# Fitting a nanobody to an adenosylcobinamide kinase

A binding site that mixes greasy helices with polar loops poses a double problem: the binder must cover nonpolar surface without crowding it, while leaving charged groups and backbone amides with partners or access to water. Here the site belongs to the bifunctional adenosylcobinamide kinase/adenosylcobinamide-phosphate guanylyltransferase of Sporomusaceae, an enzyme of cobamide biosynthesis. The binder is a 120-residue nanobody.

Target sequence: MDVAEIILVTGGARSGKSAFAERRVAAMAEQVGYIATAQAWDEEMRLRIEIHQQRRPAGWQTYEAPRQAASVLTKAAFETKAILFDCLTMFVTNCMCQKDFPLDPEDGQRYIAKETEALLRAAQQAPCPVVFVTNEVGLGIVPDNAMSRAFRDYAGWVNQQVASQAQQVFLVVSGLAVDVRRLAEAE

Starting nanobody: QVQLVESGGGLVQAGGSLRLSCAASGSISRFLQMGWYRQAPGKQREVVATSLSSGTIEYADSVKGRFTISRDNDKNTVDLQMNNLKPEDTADYYCRAIRLGSDGFLYFYWGQGTQVTVSS

This is the structural model for those sequences.
């Protein structure tokens, strides 16, 4: 029996991880559902979004998911043949920007866990492969305040949960990708 | 370094109005969110109002219709107009900002707070 295929692509900012993920999913299907979690927060972000849109193949369908990422993923998976989810870091960001997001770190973790579980359930039930893009956490300077540190903890936790369900996990460094699941120590 | 400084707090009679202001050092064009929180003595800090850079504004139920949040990008400020104040609005009010760094991570900033006392 085949299970839903989940792939995680991680790396630092400007590592080439997005280009790698795009090439990988393009090799899987012509009809790709691109799930965009980023929003046009300011002029800089708007330009980044436009540059990404201009680079994508014309046949890809864009689905905006600043909220309700699990529902959007489910819809896109019924309408396309592979999913590129860009990205888990912004998925966490969007949760934390909601007015009801808890200030207490343990409550915040529970909120993130609930949203992540729904997202992973949608990916596991998808009738097509799902490629998640994220940032590798822990390689940067530790911030000087609790909420900024909590963000890194949430993002790192989400990355681990997605990786635990992924058949392949790629680390992209300086434009080079390594399948770290094939190299990882057995449990 | 981003610093947030609140002003405009004070003592006011019930039914009165106050306008709080938060000035951010540096450009606030990079903030994803700015907002106001409050903490009454002996209570947990709670949200009052938030303004996303996308234009979405949300209020706590307890202040809807009485408080208005607004931004001024030219002055790098976020304001909270508080009308029809009630004794239960008495609290320290804090400005919070969220910035998305070029590394893709969030950075949070808090002001030092400004005290609002509403006497009945």
């Amino acid at each position: 029996m085949d299970v839903a295929e989940i792939i995680l692509v991680t790396g630092g900012a400007r590592s080439g991880k997005s280009a790698f993920a795009e090439r990988r999913v393009a090799a899987m299907a012509e009809q790709v559902g691109y799930i965009a979690t980023a929003q046009a927060w300011d002029e800089e972000m708007r330009l980044r979004i436009e540059i990404h849109q201009q680079r994508r193949p014309a046949g890809w369908q864009t689905y905006e998911a600043p909220r309700q990422a699990a529902s959007v993923l489910t819809k896109a998976a019924f309408e396309t043949k592979a999913i590129l989810f860009d990205c888990l870091t912004m998925f966490v960001t969007n949760c934390m920007c909601q007015k009801d997001f808890p200030l207490d770190p343990e409550d915040g973790q529970r909120y993130i866990a609930k949203e992540t579980e729904a997202l992973l359930r949608a990916a596991q039930q998808a009738p097509c492969p799902v490629v998640f893009v994220t940032n590798e956490v822990g390689l940067g300077i530790v911030p000087d305040n609790a909420m900024s540190r909590a963000f890194r903890d949430y993002a790192g936790w989400v990355n681990q949960q997605v990786a635990s369900q992924a058949q392949q996990v790629f680390l992209v460094v300086s434009g080079l990708a390594v399948d770290v699941r094939r190299l990882a120590e057995a449990e | 370094q981003v610093q947030l400084v609140e002003s405009g707090g004070g003592l006011v009679q019930a039914g009165g109005s106050l306008r709080l202001s938060c000035a951010a050092s540096g450009s606030i064009s990079r903030f994803l969110q700015m907002g106001w929180y409050r903490q009454a003595p002996g209570k947990q800090r709670e949200v009052v109002a938030t303004s996303l850079s996308s234009g979405t504004i949300e209020y706590a139920d307890s202040v809807k219709g009485r408080f208005t949040i607004s931004r001024d990008n030219d002055k790098n400020t976020v304001d909270l107009q508080m009308n029809n104040l009630k004794p239960e609005d008495t609290a320290d009010y804090y400005c919070r900002a969220i910035r998305l760094g070029s590394d893709g991570f969030l950075y949070f900033y808090w002001g030092q707070g400004t005290q609002v006392t509403v006497s009945s």

All structures and effects described here are predictions from a structural model, unverified by experiment. Numbering runs sequentially along each chain and follows no antibody scheme. Each candidate is made from, and compared with, the best design so far, called the current lead.

## Candidate 1: I98->Y

The I98->Y form of the binder is predicted to grip the target far less tightly. The original isoleucine, in CDR3, only grazes the target's C97, and with tyrosine the complex has no reliable arrangement. No new contacts can therefore be read, but a long, rigid phenol may not fit where a compact aliphatic group does. The starting design remains the lead.

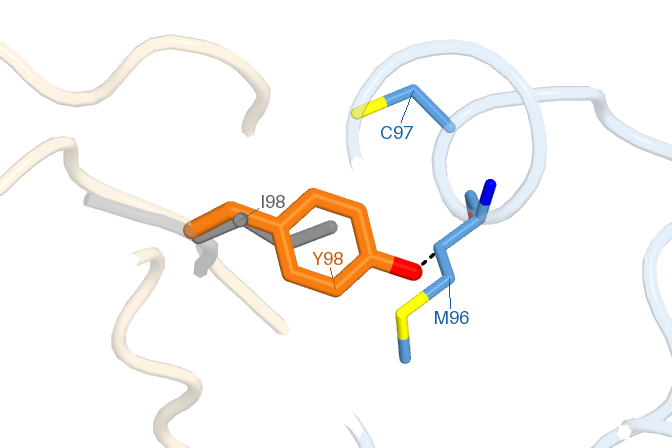
The I98->Y site near the target's M96 and C97, with the old side chain gray, the new one orange and target residues blue. Only one of the repeated predictions is pictured each time, with dashes for its possible hydrogen bonds; only those that persist from model to model count as bonds in the text.

## Candidate 2: L106->W and Y107->F

Relative to the current lead, L106->W with Y107->F probably binds much worse. In the lead's CDR3, L106 rests against the target's T93, M96 and F151, while Y107 hydrogen-bonds to the target's R152. The candidate cannot be placed with confidence. Tryptophan could crowd the helical surface, and phenylalanine lacks the hydroxyl of tyrosine, but the two effects cannot be separated. Neither replacement is kept.

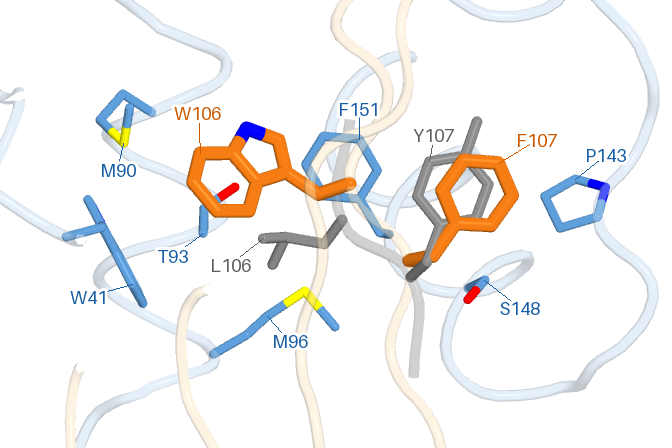
L106->W and Y107->F, shown with target residues including T93, M96, P143 and F151.

## Candidate 3: T50->F

Introduced into this binder, T50->F is predicted to be a roughly neutral change for binding. The CDR2 threonine hardly reaches the target's K99, whereas phenylalanine lies against both Q98 and K99. The backbone of binder Y59 also gains a hydrogen bond to K99. However, binder E58 loses its bond to the K99 backbone, and binder L32 leaves the target's C97. Gains and losses appear to cancel, and the lead keeps threonine.

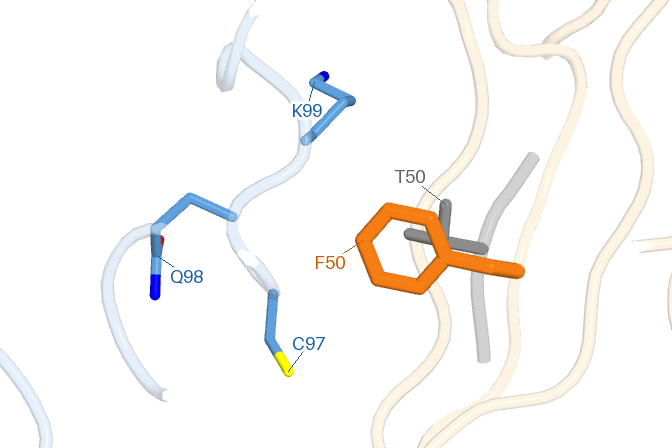
T50->F beside the target's C97, Q98 and K99.

## Candidate 4: F105->L and F108->Y

Binding is modelled for F105->L with F108->Y, a pair that hurts it severely. Both CDR3 phenylalanines are well engaged in the lead. F105 touches the target's T89, N135, V137, F151 and R152. F108 covers the target's M96, M147 and S148, and its backbone hydrogen-bonds to N145 and S148.

The candidate yields no dependable complex. Leucine may reach too little surface, or the tyrosine hydroxyl may be poorly accommodated beside the methionines. Neither can be blamed individually, and both are dropped.

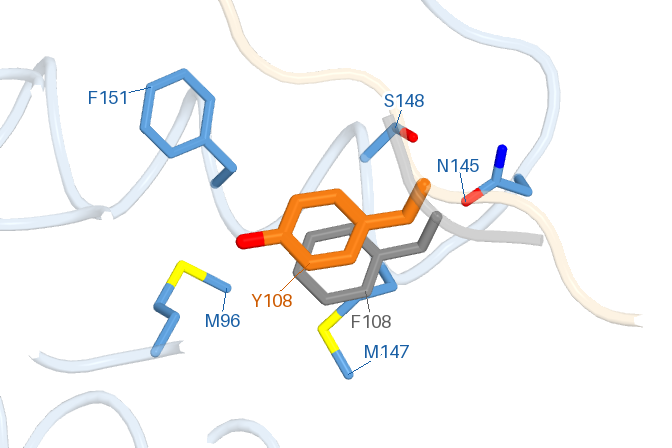
F108->Y among the target's M96, N145, M147, S148 and F151.

## Candidate 5: G104->K

In comparison to the current lead, the binder carrying G104->K shows a predicted gain in affinity. Glycine, in CDR3, makes only glancing contact with the target's T89 and F151. Lysine supplies a long side chain that settles against the target's N135.

There are apparent costs: its positive charge approaches the target's R48, and binder L52 loses contact with the target's W41. The added packing, perhaps helped by a less flexible backbone, seems to outweigh them. This candidate becomes the lead.

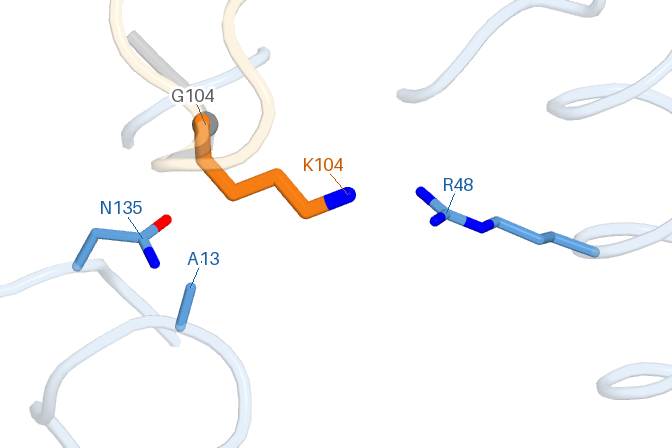
G104->K with the target's A13, R48 and N135.

## Candidate 6: E58->I

The verdict on the E58->I variant is that it is expected to bind far worse. In the current lead, this CDR2 glutamate forms a salt bridge with the target's R67 and lies along K99. With isoleucine, the model finds no trustworthy binding mode. A hydrocarbon can neither balance these positive charges nor accept a hydrogen bond, which plausibly explains the loss. Glutamate stays.

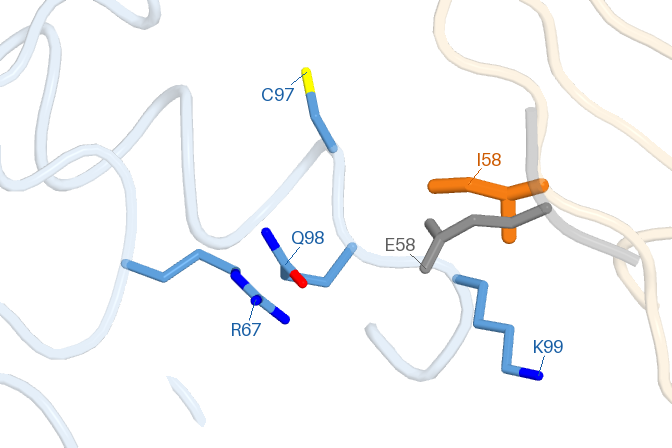
E58->I near the target's R67, C97, Q98 and K99.

## Candidate 7: L100->V and D103->T

The form of the binder with L100->V and D103->T is predicted to grip the target more tightly. Both positions lie in CDR3. Valine preserves the contact that leucine makes with the target's W41. Aspartate has no consistent partner, whereas the uncharged threonine meets the target's A13.

Neighboring binder residues adjust too. F105 gains contact with the target's P143 and S148, and the L106 backbone hydrogen-bonds to S148, although S53 loses its bond to the target's W41 backbone. The loop may be better seated as a whole, but neither replacement can claim the credit alone. Both enter the lead.

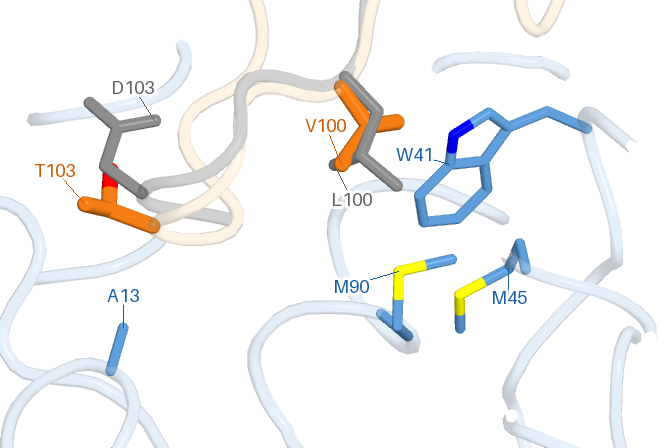
L100->V and D103->T with the target's A13, W41, M45 and M90.

## Candidate 8: L106->F

Relative to the current lead, L106->F probably binds much worse. Phenylalanine retains leucine's contacts with the target's T93 and F151 and extends to M90, but the backbone hydrogen bond to the target's S148 disappears. Binder K104 also leaves the target's N135, and binder K64 approaches the like charge of the target's K99.

The ring seems to gain surface by displacing the binder. That reading agrees with candidate 2, which also puts an aromatic residue here, though it does not isolate it. Leucine is retained.

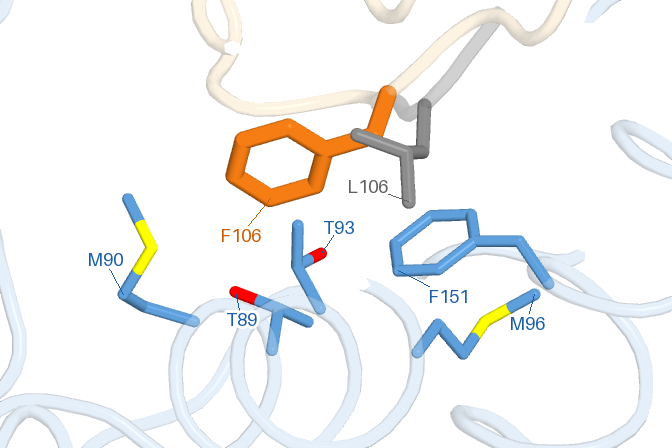
L106->F against the target's T89, M90, T93, M96 and F151.

## Candidate 9: L32->F

Introduced into this binder, L32->F is a major predicted setback for binding. The CDR1 leucine contacts the target's W41 and C97. Phenylalanine keeps these and adds Q39 and T93, while binder I98 moves against C97. In exchange, binder L52 loses C97 and binder T103 loses the target's A13.

The contacts alone do not explain so large a penalty, although the ring may be too bulky for its neighbors to sit comfortably. The lead is unchanged.

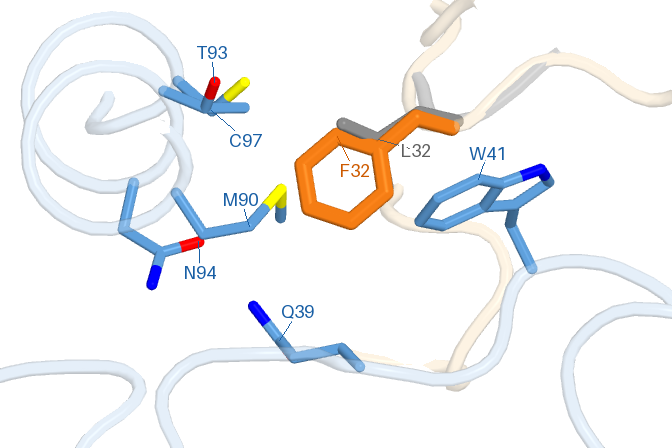
L32->F with target residues including Q39, W41, T93 and C97.

## Candidate 10: K104->G

Binding is modelled for K104->G, which hurts it greatly. Restoring glycine removes the contact with the target's N135 and leaves only faint contact with T89, T93 and F151. Binder S53 regains its bond to the target's W41 backbone, but binder R30, L52 and F105 lose contact with the target's D42, C97 and S148, respectively.

Together with candidate 5, this reversal shows lysine favored over glycine in two backgrounds, possibly because it helps position the loop. Lysine stays.

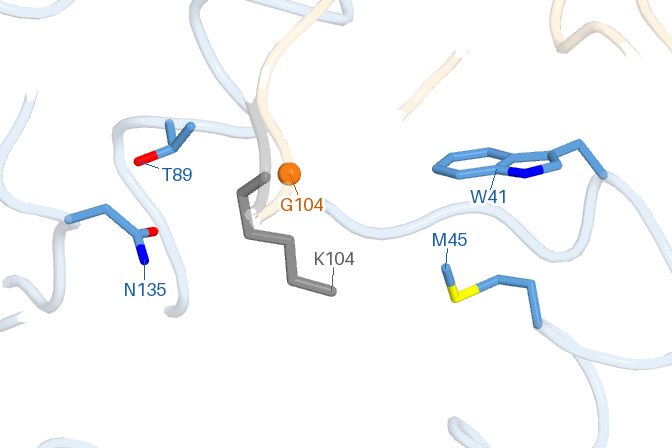
K104->G near the target's W41, M45, T89 and N135.

## Candidate 11: F105->M

In comparison to the current lead, the binder carrying F105->M shows a computed gain in affinity. Methionine keeps the phenylalanine's contacts with the target's P143, S148, F151 and R152 but gives up V137. Binder T103 also loses the target's A13.

Added contact therefore cannot explain the gain. A flexible, unbranched side chain may follow this surface with less strain than a rigid ring. Branched leucine lacks that reach, although its role in candidate 4 remains unresolved. Methionine joins the lead.

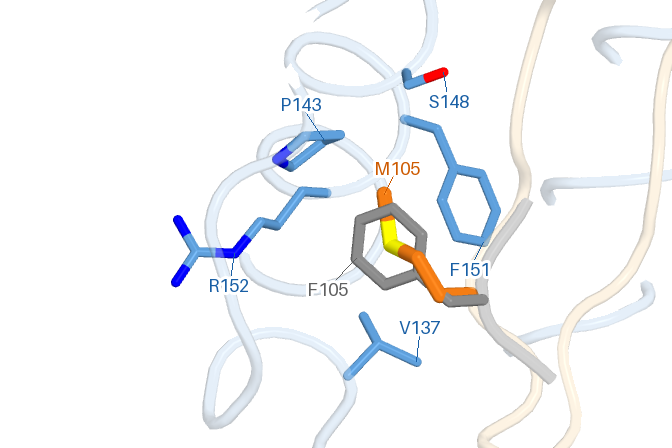
F105->M among the target's V137, P143, S148, F151 and R152.

## Candidate 12: R96->G and S102->P

The verdict on the variant with R96->G and S102->P is that it is expected to bind far worse. At the base of CDR3, arginine brushes the target's M96, L103 and M147, while glycine makes no lasting contact. Serine and proline at binder position 102 both merely skim the target's A13.

The larger changes lie elsewhere. Binder Q33 loses its hydrogen bond to the target's C97 backbone, and framework W110 leaves the target's L103 and M147. A new salt bridge from binder D61 to the target's K99, and contact between binder K104 and the target's T89, do not compensate. Glycine loosens a backbone and proline constrains it, so either could reshape CDR3. Neither is kept.

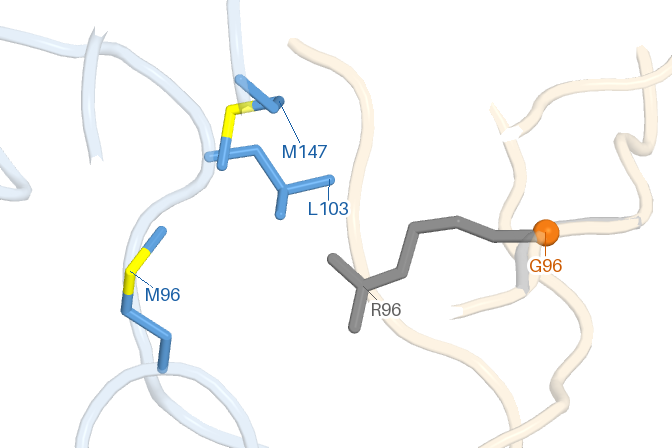
R96->G beside the target's M96, L103 and M147.

## Candidate 13: F108->P

The F108->P form of the binder is predicted to grip the target far less tightly. Proline touches the target's N145 and M147 but abandons phenylalanine's packing on M96 and S148. The backbone hydrogen bond to S148 also vanishes, and proline has no amide hydrogen to donate.

Binder I98 gains the target's M147, and binder K104 shifts from the target's N135 to T89 and M90. Binder L52 and W110 lose the target's C97 and L103, respectively. These changes suggest that F108 helps hold the wider interface in register, and it remains in the lead.

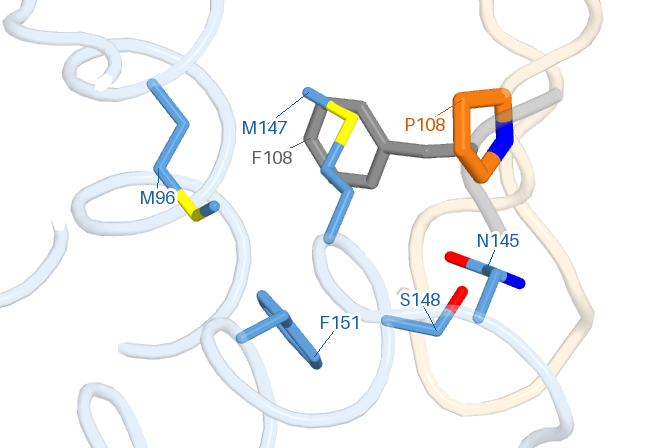
F108->P with the target's M96, N145, M147, S148 and F151.

## Candidate 14: L106->V

Relative to the current lead, L106->V probably binds about the same. Valine still meets the target's T93 and F151, though the backbone hydrogen bond to S148 is absent. Binder F108 loses its packing on S148, and binder W110 leaves the target's M147.

Because valine forfeits that hydrogen bond without a clear penalty, its loss is unlikely to explain candidate 8 by itself. Aromatic bulk is the more consistent explanation. The lead keeps leucine.

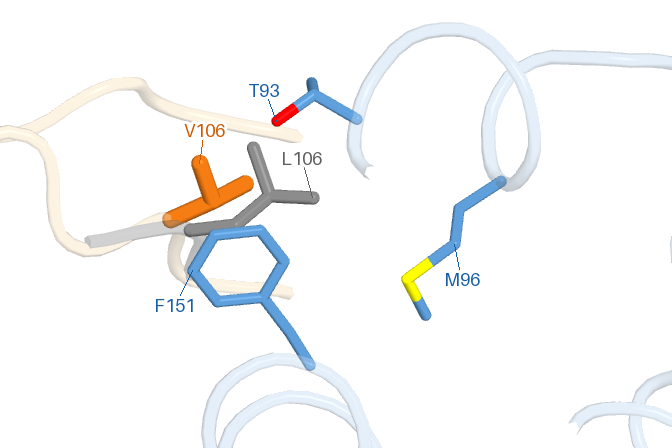
L106->V beside the target's T93, M96 and F151.

## Candidate 15: S29->A

Introduced into this binder, S29->A is predicted to be an essentially neutral change for binding. Neither serine nor alanine at this CDR1 position makes steady contact with the target, so the hydroxyl presumably contributes little. Serine is retained.

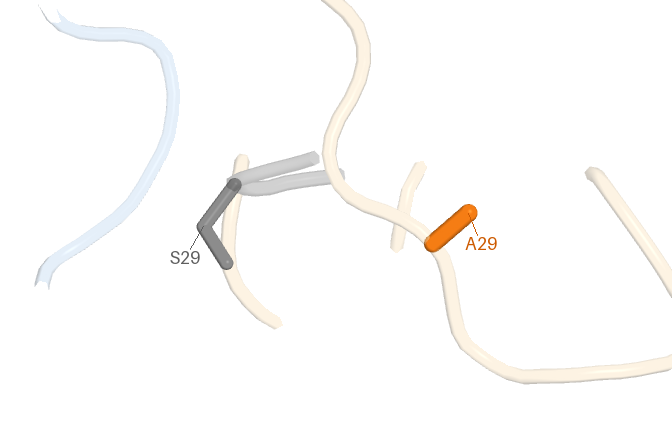
S29->A, with the old binder laid onto the new pose and no target residue near enough to draw.

## The resulting design

The best design is candidate 11, which carries L100->V, D103->T, G104->K and F105->M, all in CDR3. It is predicted to bind far better than the starting nanobody, and its interface is modelled with confidence.

Final nanobody: QVQLVESGGGLVQAGGSLRLSCAASGSISRFLQMGWYRQAPGKQREVVATSLSSGTIEYADSVKGRFTISRDNDKNTVDLQMNNLKPEDTADYYCRAIRVGSTKMLYFYWGQGTQVTVSS

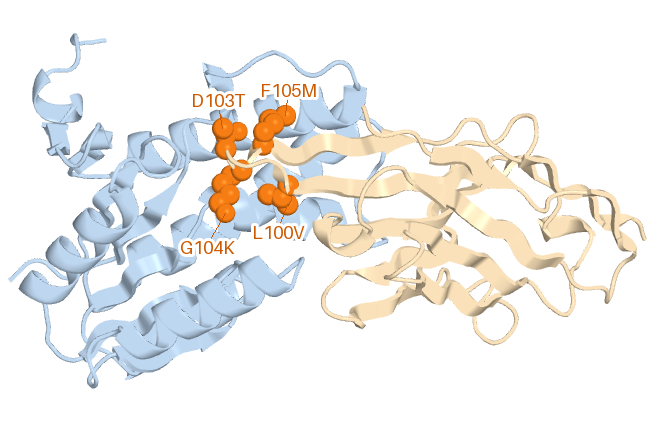
The whole final complex, with the target pale blue, the binder pale orange and side chains that differ from the start as orange spheres.

## What the predictions favor at this site

CDR3 carries the center of the interface. The predictions favor flexible methionine at binder position 105, against the target's P143, S148, F151 and R152, and a modest aliphatic residue, leucine or valine, at 106, against T93 and F151. They favor keeping phenylalanine at 108, where it covers the target's M96 and M147 and its backbone bonds to S148. Lysine at 104, reaching the target's N135, is preferred to glycine. V100 and T103 are supported only as a pair.

Around this center, binder L32 rests on the target's W41 and C97, and binder Q33 bonds to the C97 backbone. Framework Y37, R45 and W110 gather around the target's L103. The basic patch formed by the target's R67 and K99 favors an acidic partner at binder position 58.

The predictions argue against aromatic rings at binder positions 32, 98 and 106, isoleucine at 58, proline at 108, and glycine at 96 combined with proline at 102. Above all, they favor side chains that fit without displacing their neighbors, since a larger residue can touch more of this target and still lower the predicted affinity.